A binder for this site on the pyridoxamine 5'-phosphate oxidase N-terminal domain-containing protein from the Terrabacteria group had to match a chemically mixed surface. Aromatic rings and prolines lay among charged side chains and backbone polar groups, spread across strands, loops and a stretch of helix.

The target sequence was: MSKPPLTPKAAEMFARPNYATIACVRPDGQPVSVATWYLFEDGRVLVNMDAERRRLDYLRGDPRVSLTAMDPDDWITHVSVQGRVAEFVVDEELADIDRLAKHYTGKPYPVRDRKRVSAWIEIDTWHGWGSLKQS

The starting binder was a nanobody of 121 residues: QVQLVESGGGMVQPGGSLRLSCAASGFISGLDIMSWVRRAPGKGPEWVSYILELFDITDYADSVKGRFTISRDNAKNTLYLQMNSLKPEDTALYYCARSKVGVSIDEIDIWGQGTQVTVSS

Co-folded model of the target and the binder:
Amino acid sequence: MSKPPLTPKAAEMFARPNYATIACVRPDGQPVSVATWYLFEDGRVLVNMDAERRRLDYLRGDPRVSLTAMDPDDWITHVSVQGRVAEFVVDEELADIDRLAKHYTGKPYPVRDRKRVSAWIEIDTWHGWGSLKQS
Amino acid sequence: QVQLVESGGGMVQPGGSLRLSCAASGFISGLDIMSWVRRAPGKGPEWVSYILELFDITDYADSVKGRFTISRDNAKNTLYLQMNSLKPEDTALYYCARSKVGVSIDEIDIWGQGTQVTVSS
């Protein structure tokens, strides 16, 4: 595992709309992971979720996360990051989820009548695989 | 290798309904964006709808909102388009499509052969 910043090659890959999973911990210590959209911006990771998701409660109780982003065409090529949520922001105008939806689908997010929350993740360590391995 | 085969097209009067099916042979991930695209006579392709199962989201072109419903049955590896209140302008060849990212024509990497829908009085 390496300290930030990511290498230019890893950062370029990580900035793409990759398939990704995010892992967090329940109050009882049980790991949970789910697929998610993310954005990589200014050395940080943005995720966004419906305000009623249990995952939001878990992250507020324990901000530690692991996220793995896999190239959709070559899953051997992937980046894993470990970090923590540094900030929760209510996505009042759905602007963050729209940025995510446009990144992944090319269209705004279709569900407009639910409250959403963004979580900004600071990266503590990272690791690249396949062509992204450090030499 | 994935192949997509559409069925369920046909001739119907205005106001009628049809359900299109798209059978997939091979692996289709819940992370894939599954779409319906149509091509009316003399026109280019028009995106109709997508479903992304990962987030239980669907979206539709404005021209079909409220009339068409996209759905997916993972046990049958099949995508559906329920088309209600059909209009003559819905006459087109309807394609099932898969993309990993985006829904524009350039982003689609697997196409079906298409099924014809004809709406006329």

Nothing was measured at the bench; all structures and effects on binding were computed. Residues were numbered sequentially along each chain, without an antibody numbering scheme.

Of the nanobody's three binding loops, CDR1 met target Tyr19, CDR2 covered the region around target Trp37, and CDR3 reached from target Pro72 to Tyr104 and its neighbours. Each design carried one substitution and was compared with the reference, the best design up to that point, beginning with the starting sequence.

Val101Ile, in CDR3, came out ahead in the prediction and became the reference. Valine had rested against target Pro17 and Tyr104; isoleucine kept both and also reached Pro72. Its extra carbon probably filled the space among these rings more fully, although binder Ile57 lost contact with target Trp37.

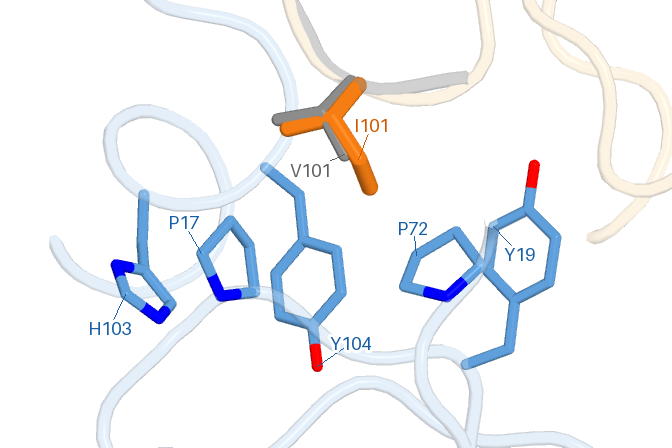
Val101Ile is shown with the old side chain in gray, the new one in orange, and target residues, including Pro17, Pro72 and Tyr104, in blue. In every panel, a dashed line is a polar contact in that particular model; a bond that most other predictions lack is treated as absent in the text.

Ile57Leu, in CDR2, was predicted to strengthen binding and was carried forward. Leucine retained the contacts with target Tyr109 and Pro110 and regained Trp37. Because the two side chains are isomers, the gain probably reflected where the chain branches. Elsewhere, binder Phe55 picked up target Ala35, while binder Lys100 stopped packing against target Tyr19.

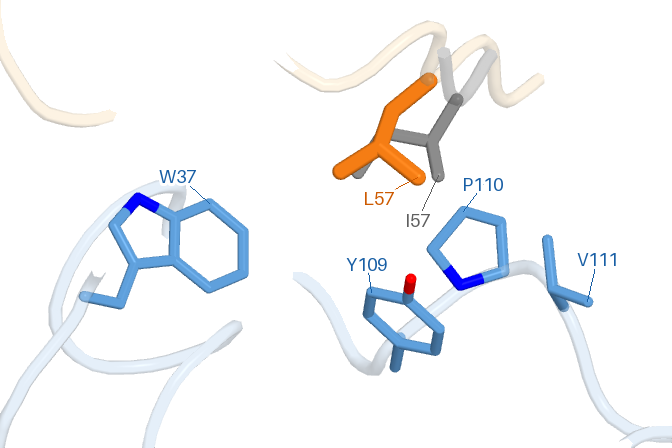
Ile57Leu is shown beside target Trp37, Tyr109 and Pro110.

Ile101Met ranked far worse than the reference. Methionine kept only target Pro17, giving up Pro72 and Tyr104, and binder Tyr50 lost its contact with target Lys107. Hydrophobicity alone was apparently insufficient: a flexible, unbranched chain did not reproduce the compact fit of isoleucine.

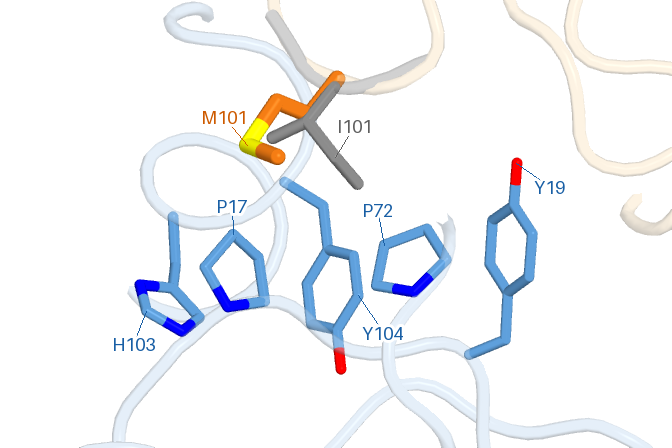
Ile101Met is shown among target Pro17, Pro72 and Tyr104.

Phe55Thr, in CDR2, gave a much poorer predicted binder. The phenyl ring had lain across target Ala35, Thr36 and Trp37, a span that small, polar threonine would be unlikely to cover. The variant could not be placed reliably on the target, so this explanation rested on the old contacts alone.

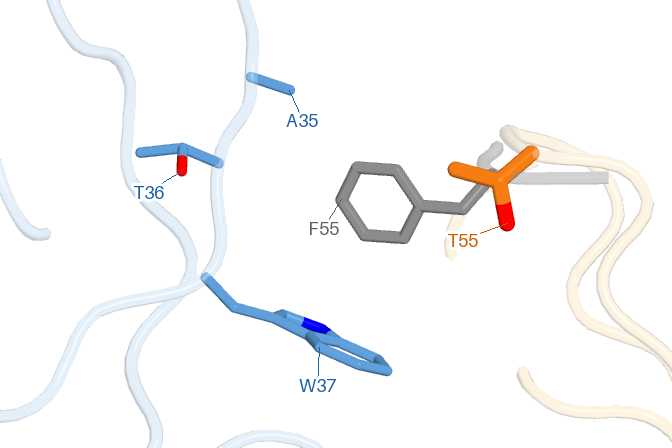
Phe55Thr is laid onto the reference pose beside target Ala35, Thr36 and Trp37.

With Leu52Met, also in CDR2, the nanobody was predicted to bind more weakly. Both side chains touched target Trp37, but nearby binder Leu54 lost its contact with target Ala35. The cost may therefore have been indirect, arising from a shift in how the loop sat.

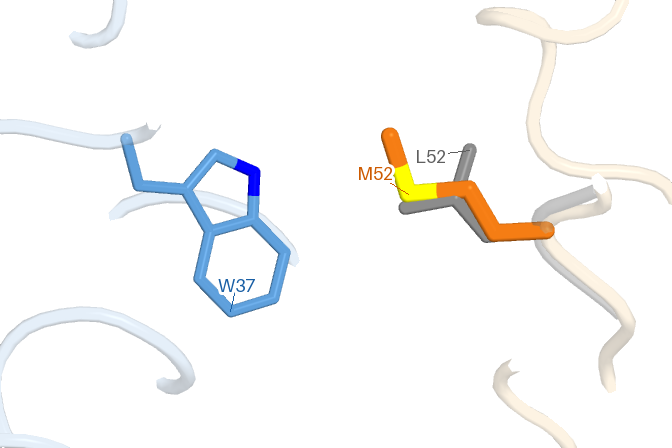
Leu52Met is shown next to target Trp37.

Gly102His, in CDR3, came out behind in the prediction. Glycine had formed a backbone-to-backbone hydrogen bond with target Tyr104. Histidine preserved it, added hydrogen bonds to the backbone of target Lys102 and His103, and lay against Tyr104, Thr105 and Gly106, while binder Phe55 lost target Ala35. The new contacts did not explain the decline; accommodating a side chain here may have cost more than they returned.

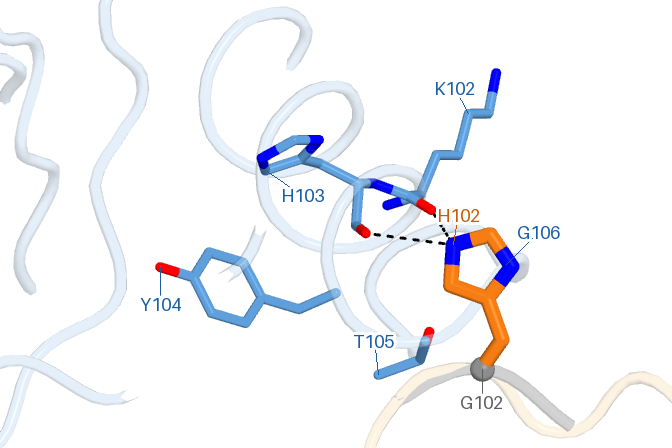
Gly102His is shown along target residues Lys102 to Gly106.

Ile101Arg was predicted to weaken binding greatly. Arginine kept target Pro17 and formed salt bridges with Asp71 and Asp73, but abandoned Pro72 and Tyr104. Charged groups must shed some water to pair, and these pairs probably repaid too little to replace the lost nonpolar packing.

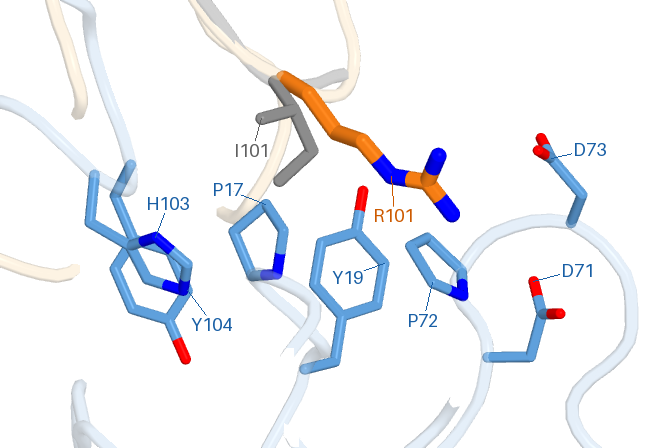
Ile101Arg is shown with target Pro17, Asp71, Pro72, Asp73 and Tyr104.

Gly102Asn ranked far worse. No dependable model of the complex emerged, leaving the fate of the backbone hydrogen bond to target Tyr104 unknown. As with histidine, the side chain may have hindered a close approach or a loop conformation that glycine allowed.

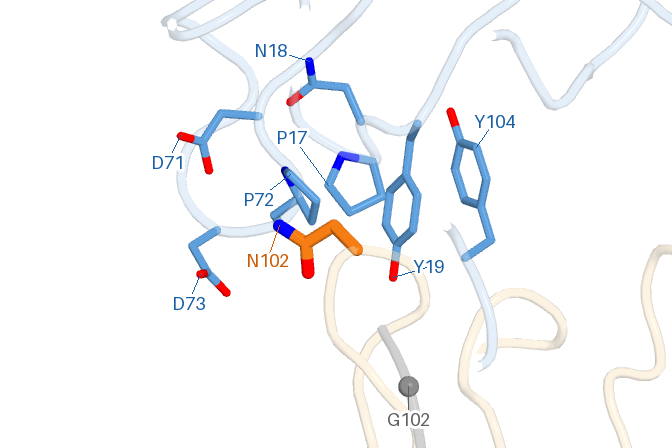
Gly102Asn is overlaid on the reference pose near target Pro17, Tyr19, Pro72 and Tyr104.

Gly102Ala fell far behind in the prediction, and its position on the target was uncertain. Alanine adds only a methyl group, so large size or polarity could not account for every result at this position. A likelier inference was that glycine's backbone freedom helped the loop pair with target Tyr104.

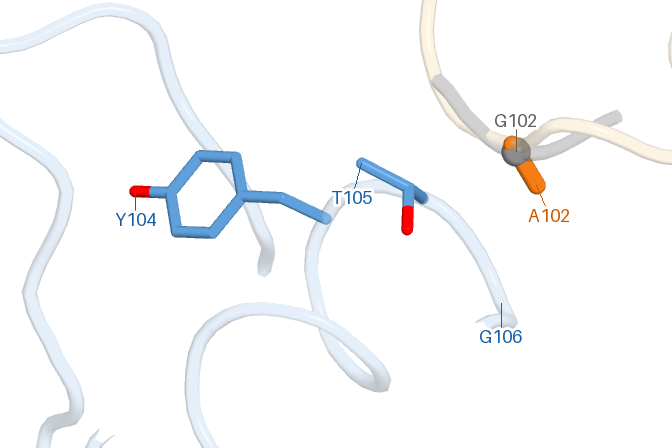
Gly102Ala is shown with target Tyr104, Thr105 and Gly106.

Leu31Val, in CDR1, left predicted binding essentially unchanged, and the reference kept leucine. Either residue leaned on target Tyr19 alone, suggesting that leucine's additional carbon contributed little.

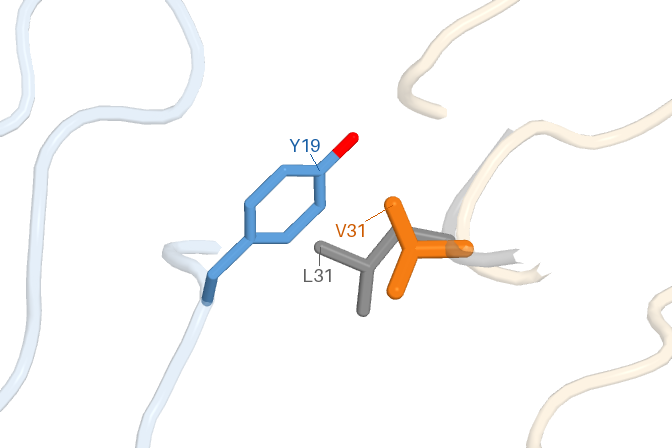
Leu31Val is shown beside target Tyr19.

Ile101Val made a poorer predicted binder. The return to valine preserved contact with target Pro17 and Tyr104 but removed Pro72. This mirrored the first comparison and supported the value of reaching that proline, now with binder Leu57 present.

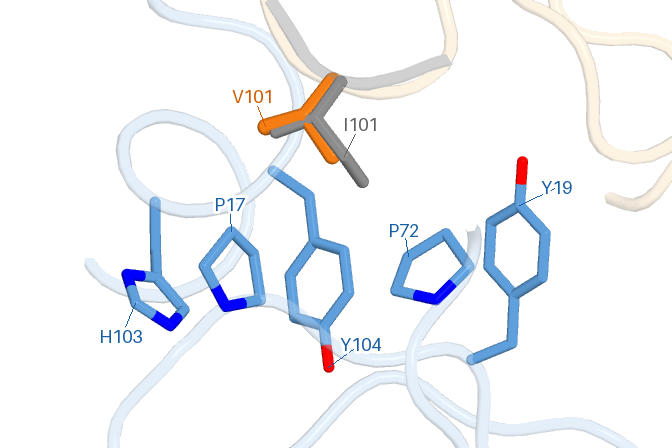
Ile101Val is shown among target Pro17, Pro72 and Tyr104.

The Leu31Trp design was predicted to bind more tightly and became the reference. Where leucine had touched only target Tyr19, tryptophan extended to Ala20 and Ala35 as well. Alanines leave a strand surface relatively open, and the broad indole ring probably covered area that leucine and valine could not reach.

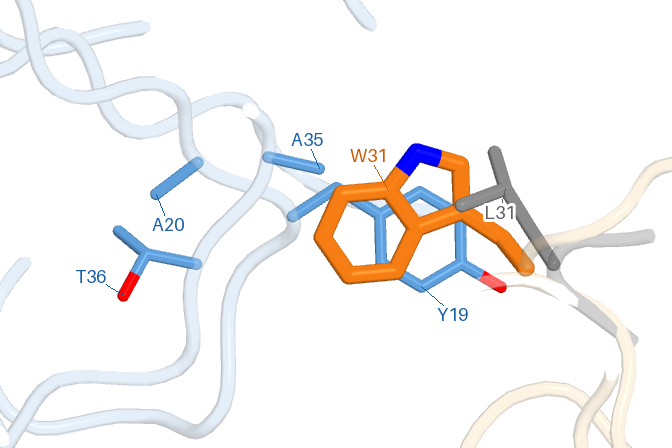
Leu31Trp is shown with target Tyr19, Ala20, Ala35 and Thr36.

Leu54Ile, in CDR2, ranked about level with the reference and was not adopted. Both isomers contacted target Ala35. In contrast to binder position 57, this position seemed indifferent to where the chain branched.

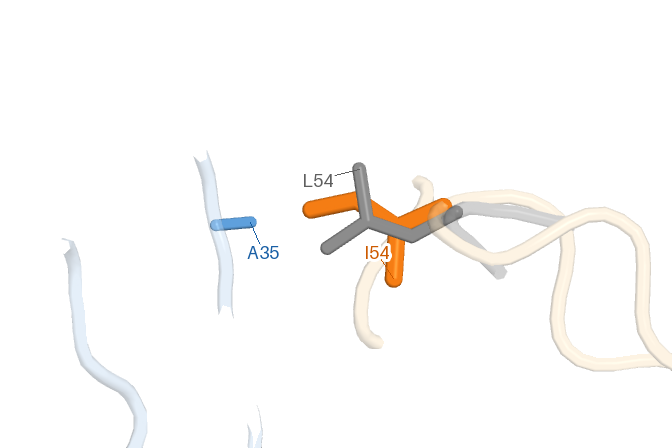
Leu54Ile is shown next to target Ala35.

Trp31Tyr was predicted to weaken binding sharply. Tyrosine still met target Tyr19 and Ala35, but replaced the packing against Ala20 with a hydrogen bond to its backbone. Farther away, binder Tyr50 lost target Thr105 and Lys107, and binder Ile101 lost target Pro72. The smaller, hydroxyl-bearing ring may have shifted the whole nanobody, at the expense of the other loops.

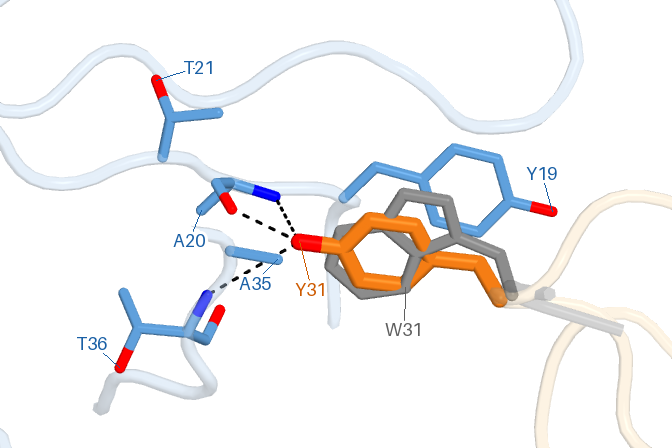
Trp31Tyr is shown near target Tyr19, Ala20 and Ala35.

Trp31Asp produced a far poorer predicted binder, with no trustworthy bound arrangement. Short, charged aspartate was unlikely to replace the indole's coverage of target Tyr19, Ala20 and Ala35, and burying its carboxylate there would probably have been costly.

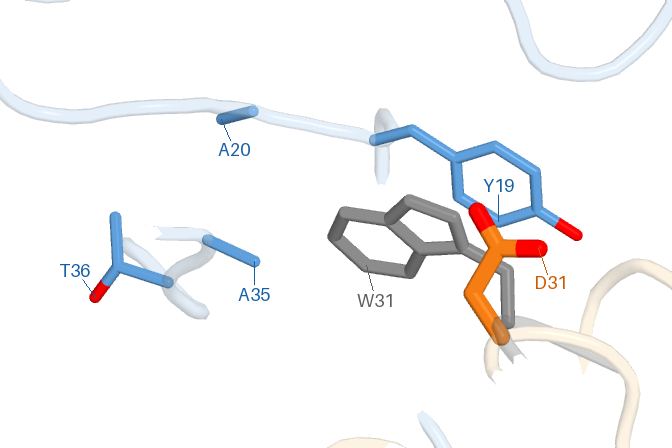
Trp31Asp is laid onto the reference pose beside target Tyr19, Ala20 and Ala35.

Ile101Thr ranked worse. Threonine held on to target Pro17 but lost Pro72 and Tyr104. It branches at the same carbon as isoleucine, yet is shorter and carries a hydroxyl, which presumably suited this cluster of rings less well.

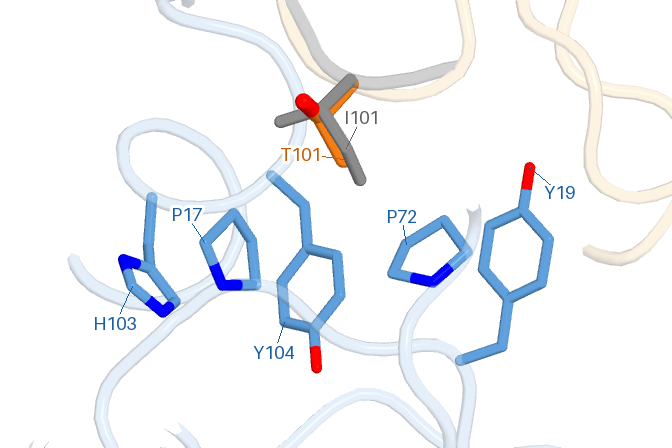
Ile101Thr is shown with target Pro17, Pro72 and Tyr104.

Leu54Gly came out far behind in the prediction. It removed the side chain that had touched target Ala35, and the complex could not be modelled with confidence. Since isoleucine had been tolerated, lost nonpolar bulk or a loosened CDR2 were plausible causes.

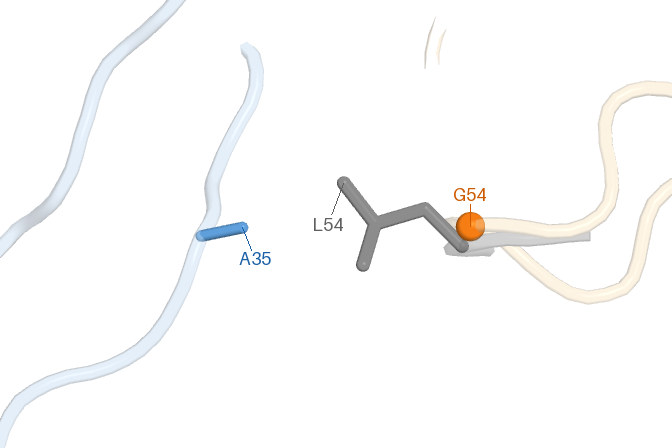
Leu54Gly is shown beside target Ala35.

The best design of the series thus combined Val101Ile, Ile57Leu and Leu31Trp. It ranked far better than the starting nanobody, and its interface was predicted with confidence.

Its sequence was: QVQLVESGGGMVQPGGSLRLSCAASGFISGWDIMSWVRRAPGKGPEWVSYILELFDLTDYADSVKGRFTISRDNAKNTLYLQMNSLKPEDTALYYCARSKIGVSIDEIDIWGQGTQVTVSS

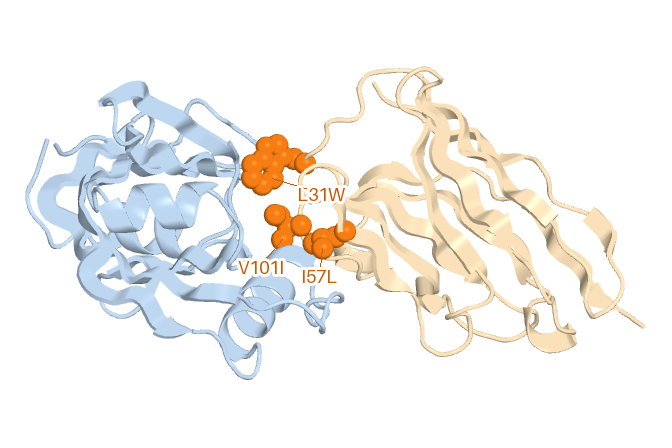
The whole complex is shown with the target in pale blue, the binder in pale orange, and the side chains that differ from the start as orange spheres.

Taken together, the predictions favored nonpolar side chains shaped to each part of this target. In CDR1 they favored tryptophan at position 31, spanning target Tyr19, Ala20 and Ala35. In CDR2 they favored phenylalanine at 55 across target Ala35 to Trp37, leucines at 52 and 57 against target Trp37, and either leucine or isoleucine at 54. In CDR3 they favored isoleucine at 101, among target Pro17, Pro72 and Tyr104, followed by glycine at 102.

Other modelled contacts were never tested by substitution. These included the salt bridge from binder Lys100 to target Asp73, the backbone hydrogen bond from binder Val103 to target Thr105, and the packing of binder Trp47 and Tyr50 against target Lys107.

The predictions disfavored every side chain tried at binder position 102, methionine at 52 or 101, charge at 31 or 101, and the smaller replacements Tyr31, Gly54, Thr55, Val101 and Thr101. Added hydrogen bonds or salt bridges did not rescue any design that gave up existing nonpolar packing.